Sequence changes in a minibinder against a Tyr recombinase domain-containing protein

The starting design is a 65-residue minibinder that lays a short strand and two helices against its target, a Tyr recombinase domain-containing protein. All structures are predicted, and every statement about binding is computed from them rather than measured.

Target sequence: MKQYKEKARERYITDAEYTALYSVSPAIVKMAMELAYLCCARQADVLSLTRSQLMENGIFIRQGKTGKQQIKAWTKRLEDAVKISGTLVTDPGIASMYVICQATGHKYTRDGFNSRWKKAKDIAKDTFPELDFNFTFHDLKAKGISDLDGTLAEKQMISGHRNITQTARYDRKIEVVPVVGGQNTQ

Starting design: MKEIDLNPEEQKQFEEYDKQFLYSDEMADKYLKQGDLKKNKRYMGYARKYMKLMQELFKPHIEQQ

Backbone model:
């Protein structure tokens, strides 16, 4: 049947698919993939990330709609993803406010980023015809959550998904949480 | 996972710093869009300052867990 009518909202991205797409992606798509995956973060929060959110202990992230605040603890892989930011702007007069930004320092719009995402997927389809790239950017967060170690409750907490418990409040405590792979470094 | 347990005075201070951080970030983006790179850089500096102040509030709670 036609996929359009019942488009999957969540599809697990295999490591082979992830690695293949990553290998052909431009810098800003590489960064966005890693940040969304490792931090289990939504596209909007990744594209809005500013350099001032880079703390000594990790990345300070405010989850969009919920307002949940977390410190995503550094790993080598997360640091490497962020370091790509230093290559995006060559004009010394422009301060790169956004971690993922255009050469002008401006953030990408949703549409501008999605155009580059689609182009990267098209190149990946041509380069790796045996792999299927029928996933969306939003599936990267789902991959991150799936790949986290721990109980369902721990994954829910790390992902920033707040259940509506009788004790939940908008001013809940700030948490230092691991990124994908960070739990295993111990 | 670690929760950062701020006492009431620290929580009030964090909320104050976070408010100033958010305002500074908003103003930095505003001036970037207007092409005022000097004010953009100035407000980026304020945003970084307030994030550092928040980080200092967290530091004792993280280091000694």
């Amino acid at each position: 049947m036609k996929q359009y009518k019942e488009k999957a909202r969540e599809r697990y991205i295999t490591d082979a698919e992830y690695t293949a797409l990553y290998s052909v992606s431009p810098a800003i798509v590489k960064m966005a993939m890693e940040l969304a995956y490792l931090c289990c973060a939504r596209q909007a929060d990744v594209l809005s990330l500013t350099r001032s959110q880079l703390m000594e202990n990790g990345i300070f992230i405010r989850q969009g709609k919920t307002g949940k605040q977390q410190i995503k603890a550094w790993t080598k892989r997360l640091e490497d993803a962020v370091k790509i930011s230093g290559t995006l702007v060559t004009d010394p007069g422009i301060a790169s406010m956004y971690v993922i930004c255009q050469a002008t320092g401006h953030k990408y719009t949703r549409d501008g980023f999605n155009s580059r995402w689609k182009k990267a997927k098209d190149i990946a389809k041509d380069t790796f015809p045996e792999l299927d790239f029928n996933f969306t950017f939003h599936d990267l967060k789902a991959k991150g959550i799936s790949d986290l170690d721990g109980t369902l409750a721990e994954k829910q907490m790390i992902s920033g998904h707040r259940n509506i418990t009788q004790t939940a409040r908008y001013d809940r405590k700030i948490e230092v949480v691991p990124v994908v792979g960070g739990q295993n470094t111990q | 996972m670690k929760e950062i347990d701020l006492n009431p005075e620290e929580q009030k201070q964090f909320e104050e710093y976070d408010k100033q951080f958010l305002y500074s970030d908003e103003m930095a983006d505003k001036y970037l869009k207007q092409g005022d790179l000097k004010k953009n850089k100035r407000y980026m500096g304020y945003a970084r300052k307030y994030m550092k102040l928040m980080q200092e509030l967290f530091k004792p709670h993280i280091e000694q867990q």

Binder Lys2 and Ile4 pair backbone to backbone with target Val176 and Ile174, while binder Glu3 and Asp5 form salt bridges with target Lys173. The first helix runs from target Phe60 and Arg62 to target Met97, Tyr98 and His106. The second returns from target Ala95 to target Met55 and Ile71. Below, residues belong to the binder unless marked as the target's. Each trial modifies the parent sequence, meaning the best design so far.

Trial 1. With p.Asn40Gln, the predicted hold of the binder on the target loosens. Asn40, in the second helix, grazes target Ala95 and Met97; the longer amide grazes only target Ala95. Ile62 gains packing on target Asn57, so the contacts do not clearly explain the loss. The change is discarded.

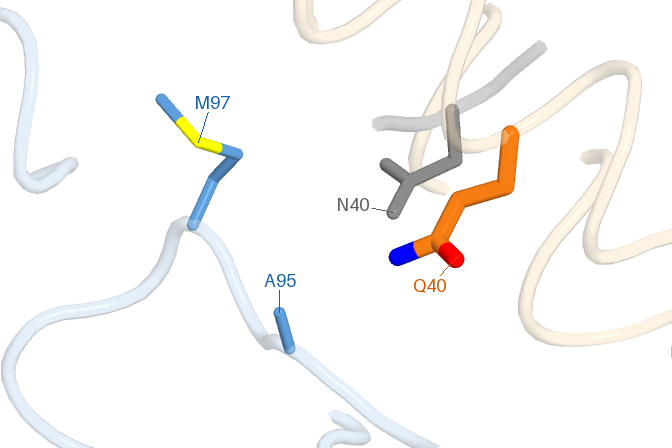
p.Asn40Gln beside target Ala95 and Met97, with the old side chain gray, the new one orange and target residues blue. Only one of the repeated predictions is pictured each time, with dashes for its possible hydrogen bonds; the text follows the consensus of the predictions, so the two can differ.

Trial 2. The change evaluated is p.Lys33Gly, and the result is a looser predicted binder than the parent sequence. Either residue makes only marginal contact with target His106. Glycine may destabilize the first helix by freeing its backbone. Lys33 stays.

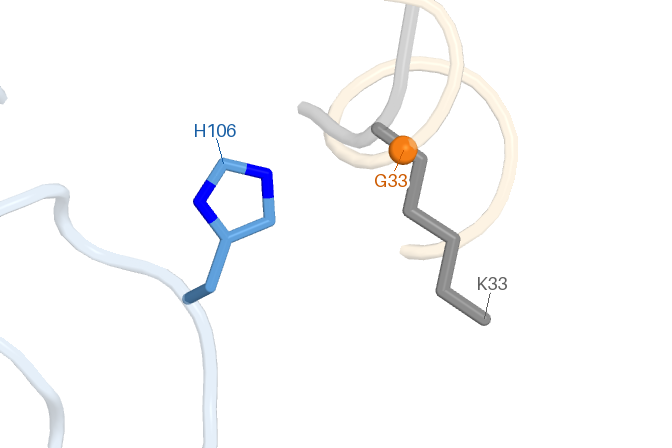
p.Lys33Gly beside target His106.

Trial 3. Scoring p.Glu3Leu, p.Arg48Met and p.Gln55Met together suggests much poorer binding. The binder adopts a different pose, and strand position 3 trades its salt bridge with target Lys173 for packing on target Gln70 and Met157. In the second helix, position 48 moves from the edge of target Ser52 onto target Met97. Position 55 loses its hydrogen bond to the backbone of target Glu56 and lies against target Met55 and Phe60. The added hydrophobic surface may favor another placement, but no single change can be blamed, and none is kept.

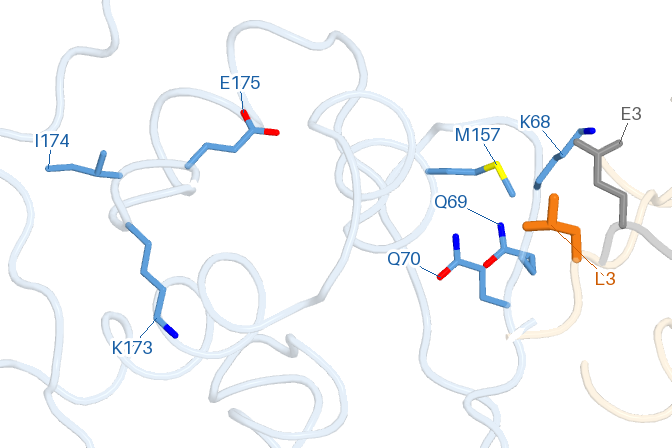
p.Glu3Leu with target residues including Gln70, Met157 and Lys173.

Trial 4. Carrying p.Glu3Asp, the design is predicted to be a much weaker binder than the parent sequence. Glu3 pairs with target Lys173, close to the like charge of target Glu175, whereas the shorter Asp3 pairs with target Lys68. Ile62 again meets target Asn57. The new charge pairing may pull the strand unfavorably, although the size of the loss is unexplained. The change is dropped.

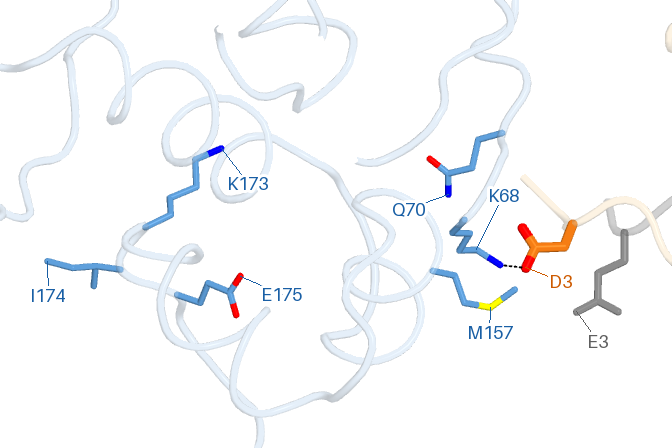
p.Glu3Asp with target residues including Lys68, Lys173 and Glu175.

Trial 5. With p.Phe21Asp, the modelled hold on the target loosens. Phe21, in the first helix, brushes target Ser52, Gln53 and Arg62; Asp21 hydrogen-bonds to that serine and forms a salt bridge with the arginine. Asp25, Leu32 and Met44 gain packing, but Phe14 loses target Gln69 and Ala28 loses target Met97. The new bonds may not repay the cost of stripping water from a carboxylate. Phe21 stays.

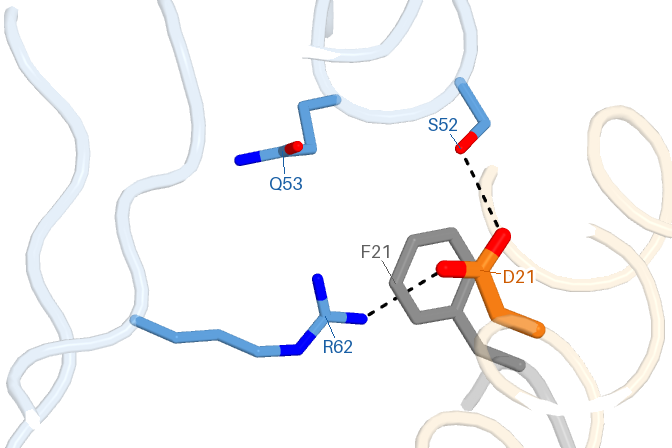
p.Phe21Asp beside target Ser52, Gln53 and Arg62.

Trial 6. Evaluated together, p.Leu22Met, p.Leu37Glu and p.Ala47Gly give a far looser predicted binder. In the parent sequence, Leu22 of the first helix rests on target Arg62. In the second helix, Leu37 skims target Gly93 and Ile94, and Ala47 skims target Ser52. The variant cannot be placed reliably and is discarded. A mid-helix glycine is a plausible liability, but its effect is not isolated.

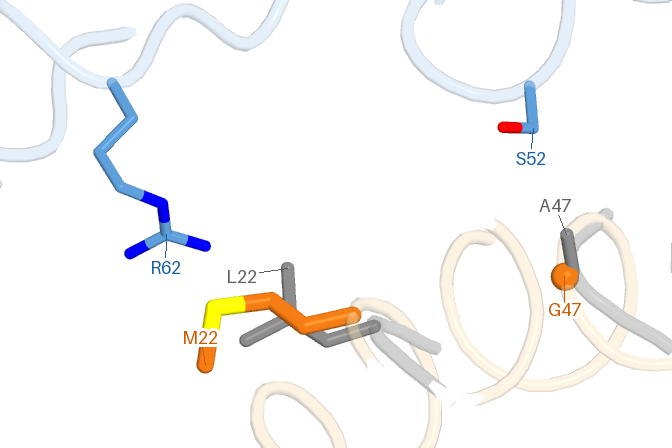
p.Leu22Met and p.Ala47Gly with target Ser52 and Arg62.

Trial 7. Scoring p.Leu32Tyr suggests much poorer binding. Leu32, late in the first helix, nestles against target Tyr98 and His106. No dependable arrangement emerges with tyrosine, perhaps because its long, rigid ring does not fit against these target loop residues. Leu32 stays.

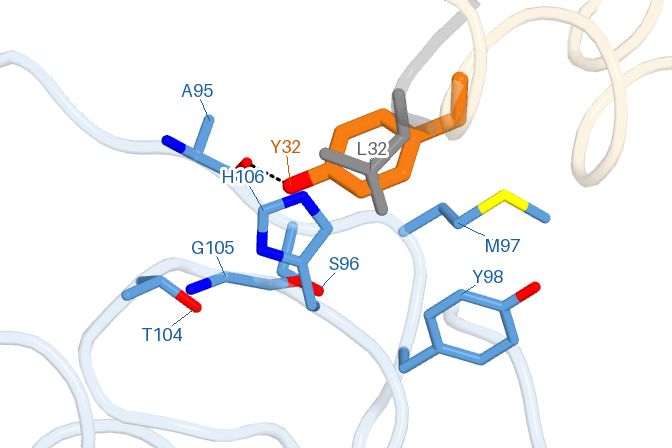
p.Leu32Tyr with target residues including Met97, Tyr98 and His106.

Trial 8. Carrying p.Asp25Asn, the design is expected to be a stronger binder than the parent sequence. Asp25, in the first helix, only grazes target Thr50, Ser52 and Met97, while Asn25 hydrogen-bonds to target Ser52. Phe21 also takes over from Met51 in packing on target Gln53. A neutral amide probably suits this uncharged patch because it keeps hydrogen-bonding capacity without burying a charge. The change enters the parent sequence.

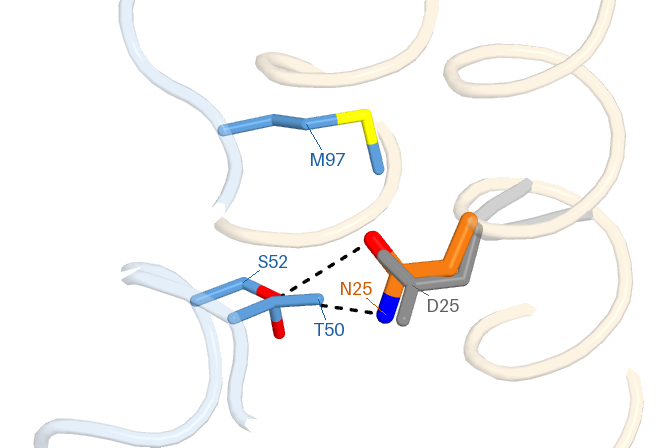
p.Asp25Asn beside target Thr50, Ser52 and Met97.

Trial 9. With p.Met51Tyr, the predicted hold on the target loosens sharply. Met51, in the second helix, lies against target Met55 and Phe60, and the tyrosine variant has no trustworthy placement. The ring may be too bulky to let the helix approach this surface. The change is dropped.

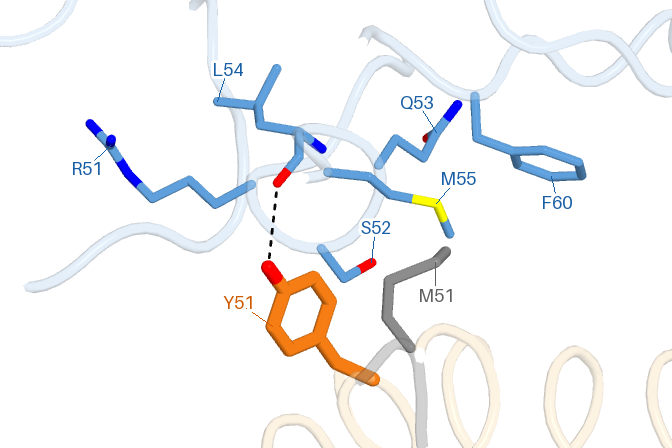
p.Met51Tyr with target residues including Ser52, Met55 and Phe60.

Trial 10. The change evaluated is p.Ala28Val, and the result is a far looser predicted binder. Ala28, in the first helix, sits against target Met97; with valine, the binder's position becomes uncertain. A side chain that branches close to the backbone may crowd the methionine, and valine also suits helices less well. Ala28 stays.

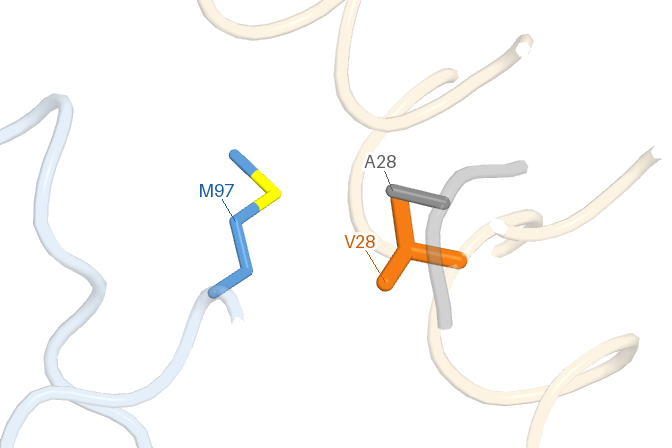
p.Ala28Val beside target Met97.

Trial 11. Scoring p.Phe14Ile, p.Asp29Lys and p.Gln65Ala together suggests much poorer binding. In the first helix, Phe14 covers target Phe60, Gln69 and Ile174, and Asp29 packs against target Met97 and Tyr98, hydrogen-bonding to the latter. The terminal Gln65 has no consistent partner. The variant yields no reliable complex, so this trial cannot separate the lost ring from the reversed charge. None of the changes is kept.

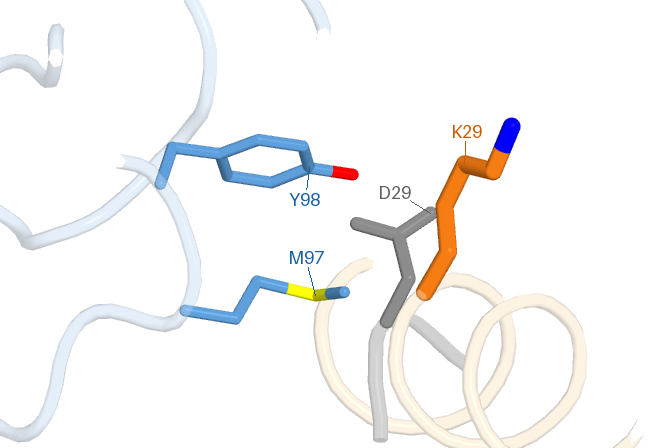
p.Asp29Lys beside target Met97 and Tyr98.

Trial 12. Carrying p.Phe14Ile alone, the design is predicted to be a weaker binder than the parent sequence. Ile14 loses target Phe60 and scarcely reaches target Gln69 and Ile174, suggesting that the broad ring fills this site better. Met51 regains target Gln53, but Phe21 loses its packing and Asn25 its hydrogen bond at target Ser52. The decline is smaller than in trial 11, implying that the other changes contribute there, most plausibly p.Asp29Lys. Phe14 stays.

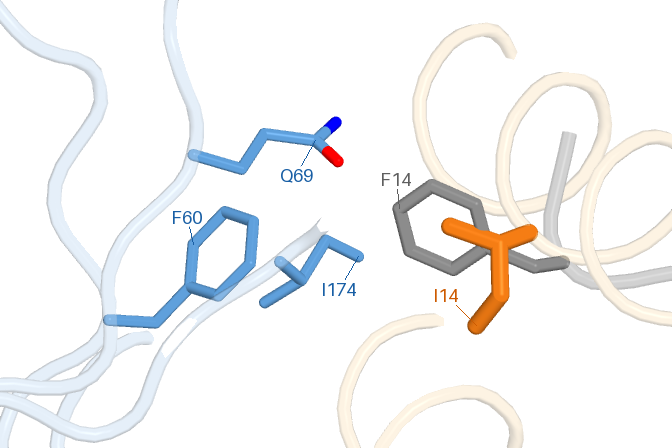
p.Phe14Ile beside target Phe60, Gln69 and Ile174.

Trial 13. With p.Lys41Val, p.Gln55Lys and p.Lys59His, the computed hold on the target loosens greatly. Along the second helix, Lys41 rests on target Ala95, Gln55 touches target Met55 and hydrogen-bonds to the backbone of target Glu56, and Lys59 skims that glutamate. The variant finds no convincing position and is discarded. As in trial 3, losing Gln55 may matter, but it is not tested alone.

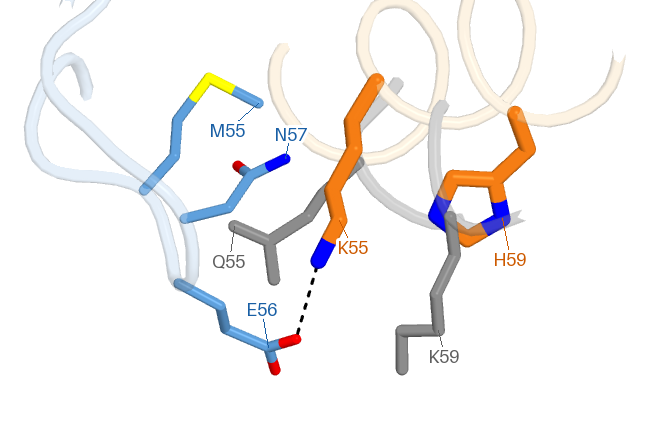
p.Gln55Lys and p.Lys59His with target Met55, Glu56 and Asn57.

Trial 14. Evaluated together, p.Glu3Ser, p.Leu37Val and p.Asn40Gln give a tighter predicted binder. Ser3 has no lasting contact, so the salt bridge from Glu3 to target Lys173 appears dispensable here. Val37, like leucine, only brushes target Gly93. Gln40 now hydrogen-bonds to the backbone of target Ala95, and Leu32 gains packing on target Gly105. Because p.Asn40Gln alone is unfavorable in trial 1, any benefit from it probably depends on context, and no change earns sole credit. All three enter the parent sequence.

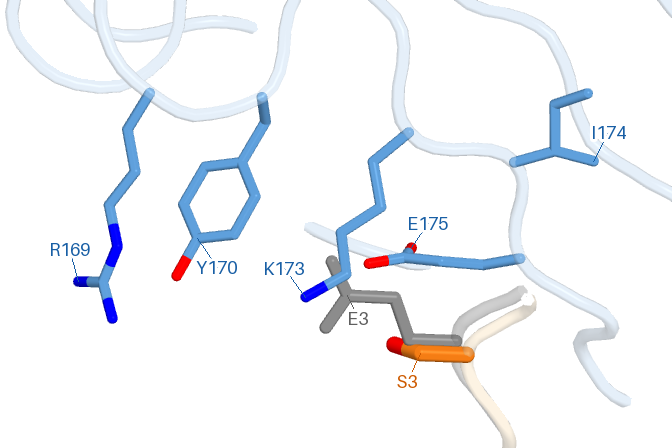
p.Glu3Ser with target residues including Lys173, Ile174 and Glu175.

Trial 15. Scoring p.Met51Ser suggests better binding. Position 51 gives up target Met55 and Phe60, instead touching target Ser52 and hydrogen-bonding to its backbone. Met1 gains packing on target Val177, Met44 on target Ser96, and Ile62 on target Asn57. Taken with the tyrosine result, this suggests that a small polar side chain lets the second helix seat more closely. The change is carried forward.

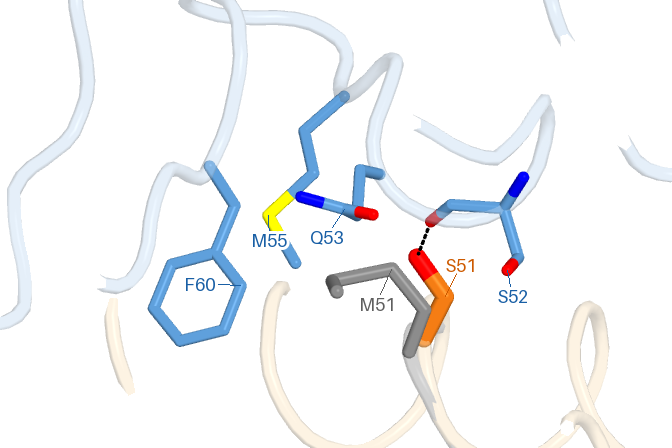
p.Met51Ser beside target Ser52, Gln53, Met55 and Phe60.

Trial 16. Carrying p.Phe14Leu, p.Asp18Tyr and p.Phe58Gln, the design is expected to be a much weaker binder than the parent sequence. Leu14 loses target Phe60 and Gln69, and Gln58, in the second helix, loses target Met55 and Ile71; both keep only target Ile174. In the first helix, Tyr18 replaces a salt bridge to target Arg62 with packing on target Phe60 and Arg62. Met54 gains target Phe60, while Leu22 loses target Arg62. The new packing apparently cannot replace two rings and a charge pair, though the individual costs are unknown. The changes are discarded.

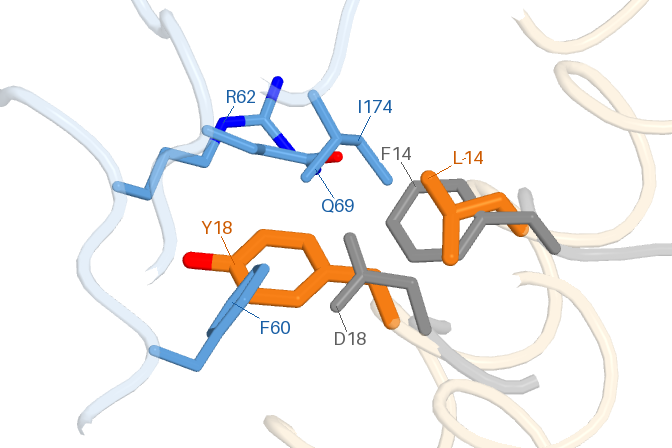
p.Asp18Tyr and p.Phe14Leu with target Phe60, Arg62, Gln69 and Ile174.

The best design is that of trial 15, carrying p.Glu3Ser, p.Asp25Asn, p.Leu37Val, p.Asn40Gln and p.Met51Ser. Its interface is modelled with confidence, and its predicted binding is far better than that of the starting design.

Final design: MKSIDLNPEEQKQFEEYDKQFLYSNEMADKYLKQGDVKKQKRYMGYARKYSKLMQELFKPHIEQQ

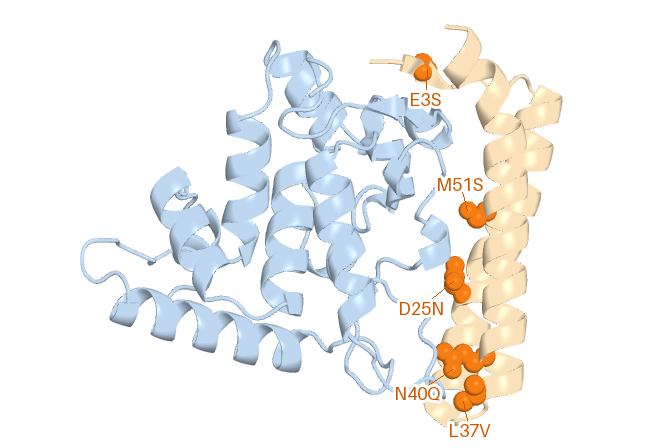
The final complex, with the target pale blue, the binder pale orange and side chains that differ from the start as orange spheres.

The predictions favor a binder that pairs its strand with target Ile174 and Val176 and covers the hydrophobic surface around target Phe60, Ile71 and Ile174 with aromatic rings at positions 14 and 58. Near target Ser52, they favor compact, neutral hydrogen-bonding residues, Asn25 and Ser51, alongside Phe21. Near target Met97, Tyr98 and His106, they favor a small Ala28 and an aliphatic Leu32. The favored design also keeps salt bridges from Asp5 and Asp18 and hydrogen bonds from Asp29 and Gln55, although these residues, like Phe58, are not tested singly. Gln40 is favored only in combination. The predictions argue against added bulk at positions 28, 32 and 51, aspartate at positions 3, 21 and 25, and glycine at helical position 33.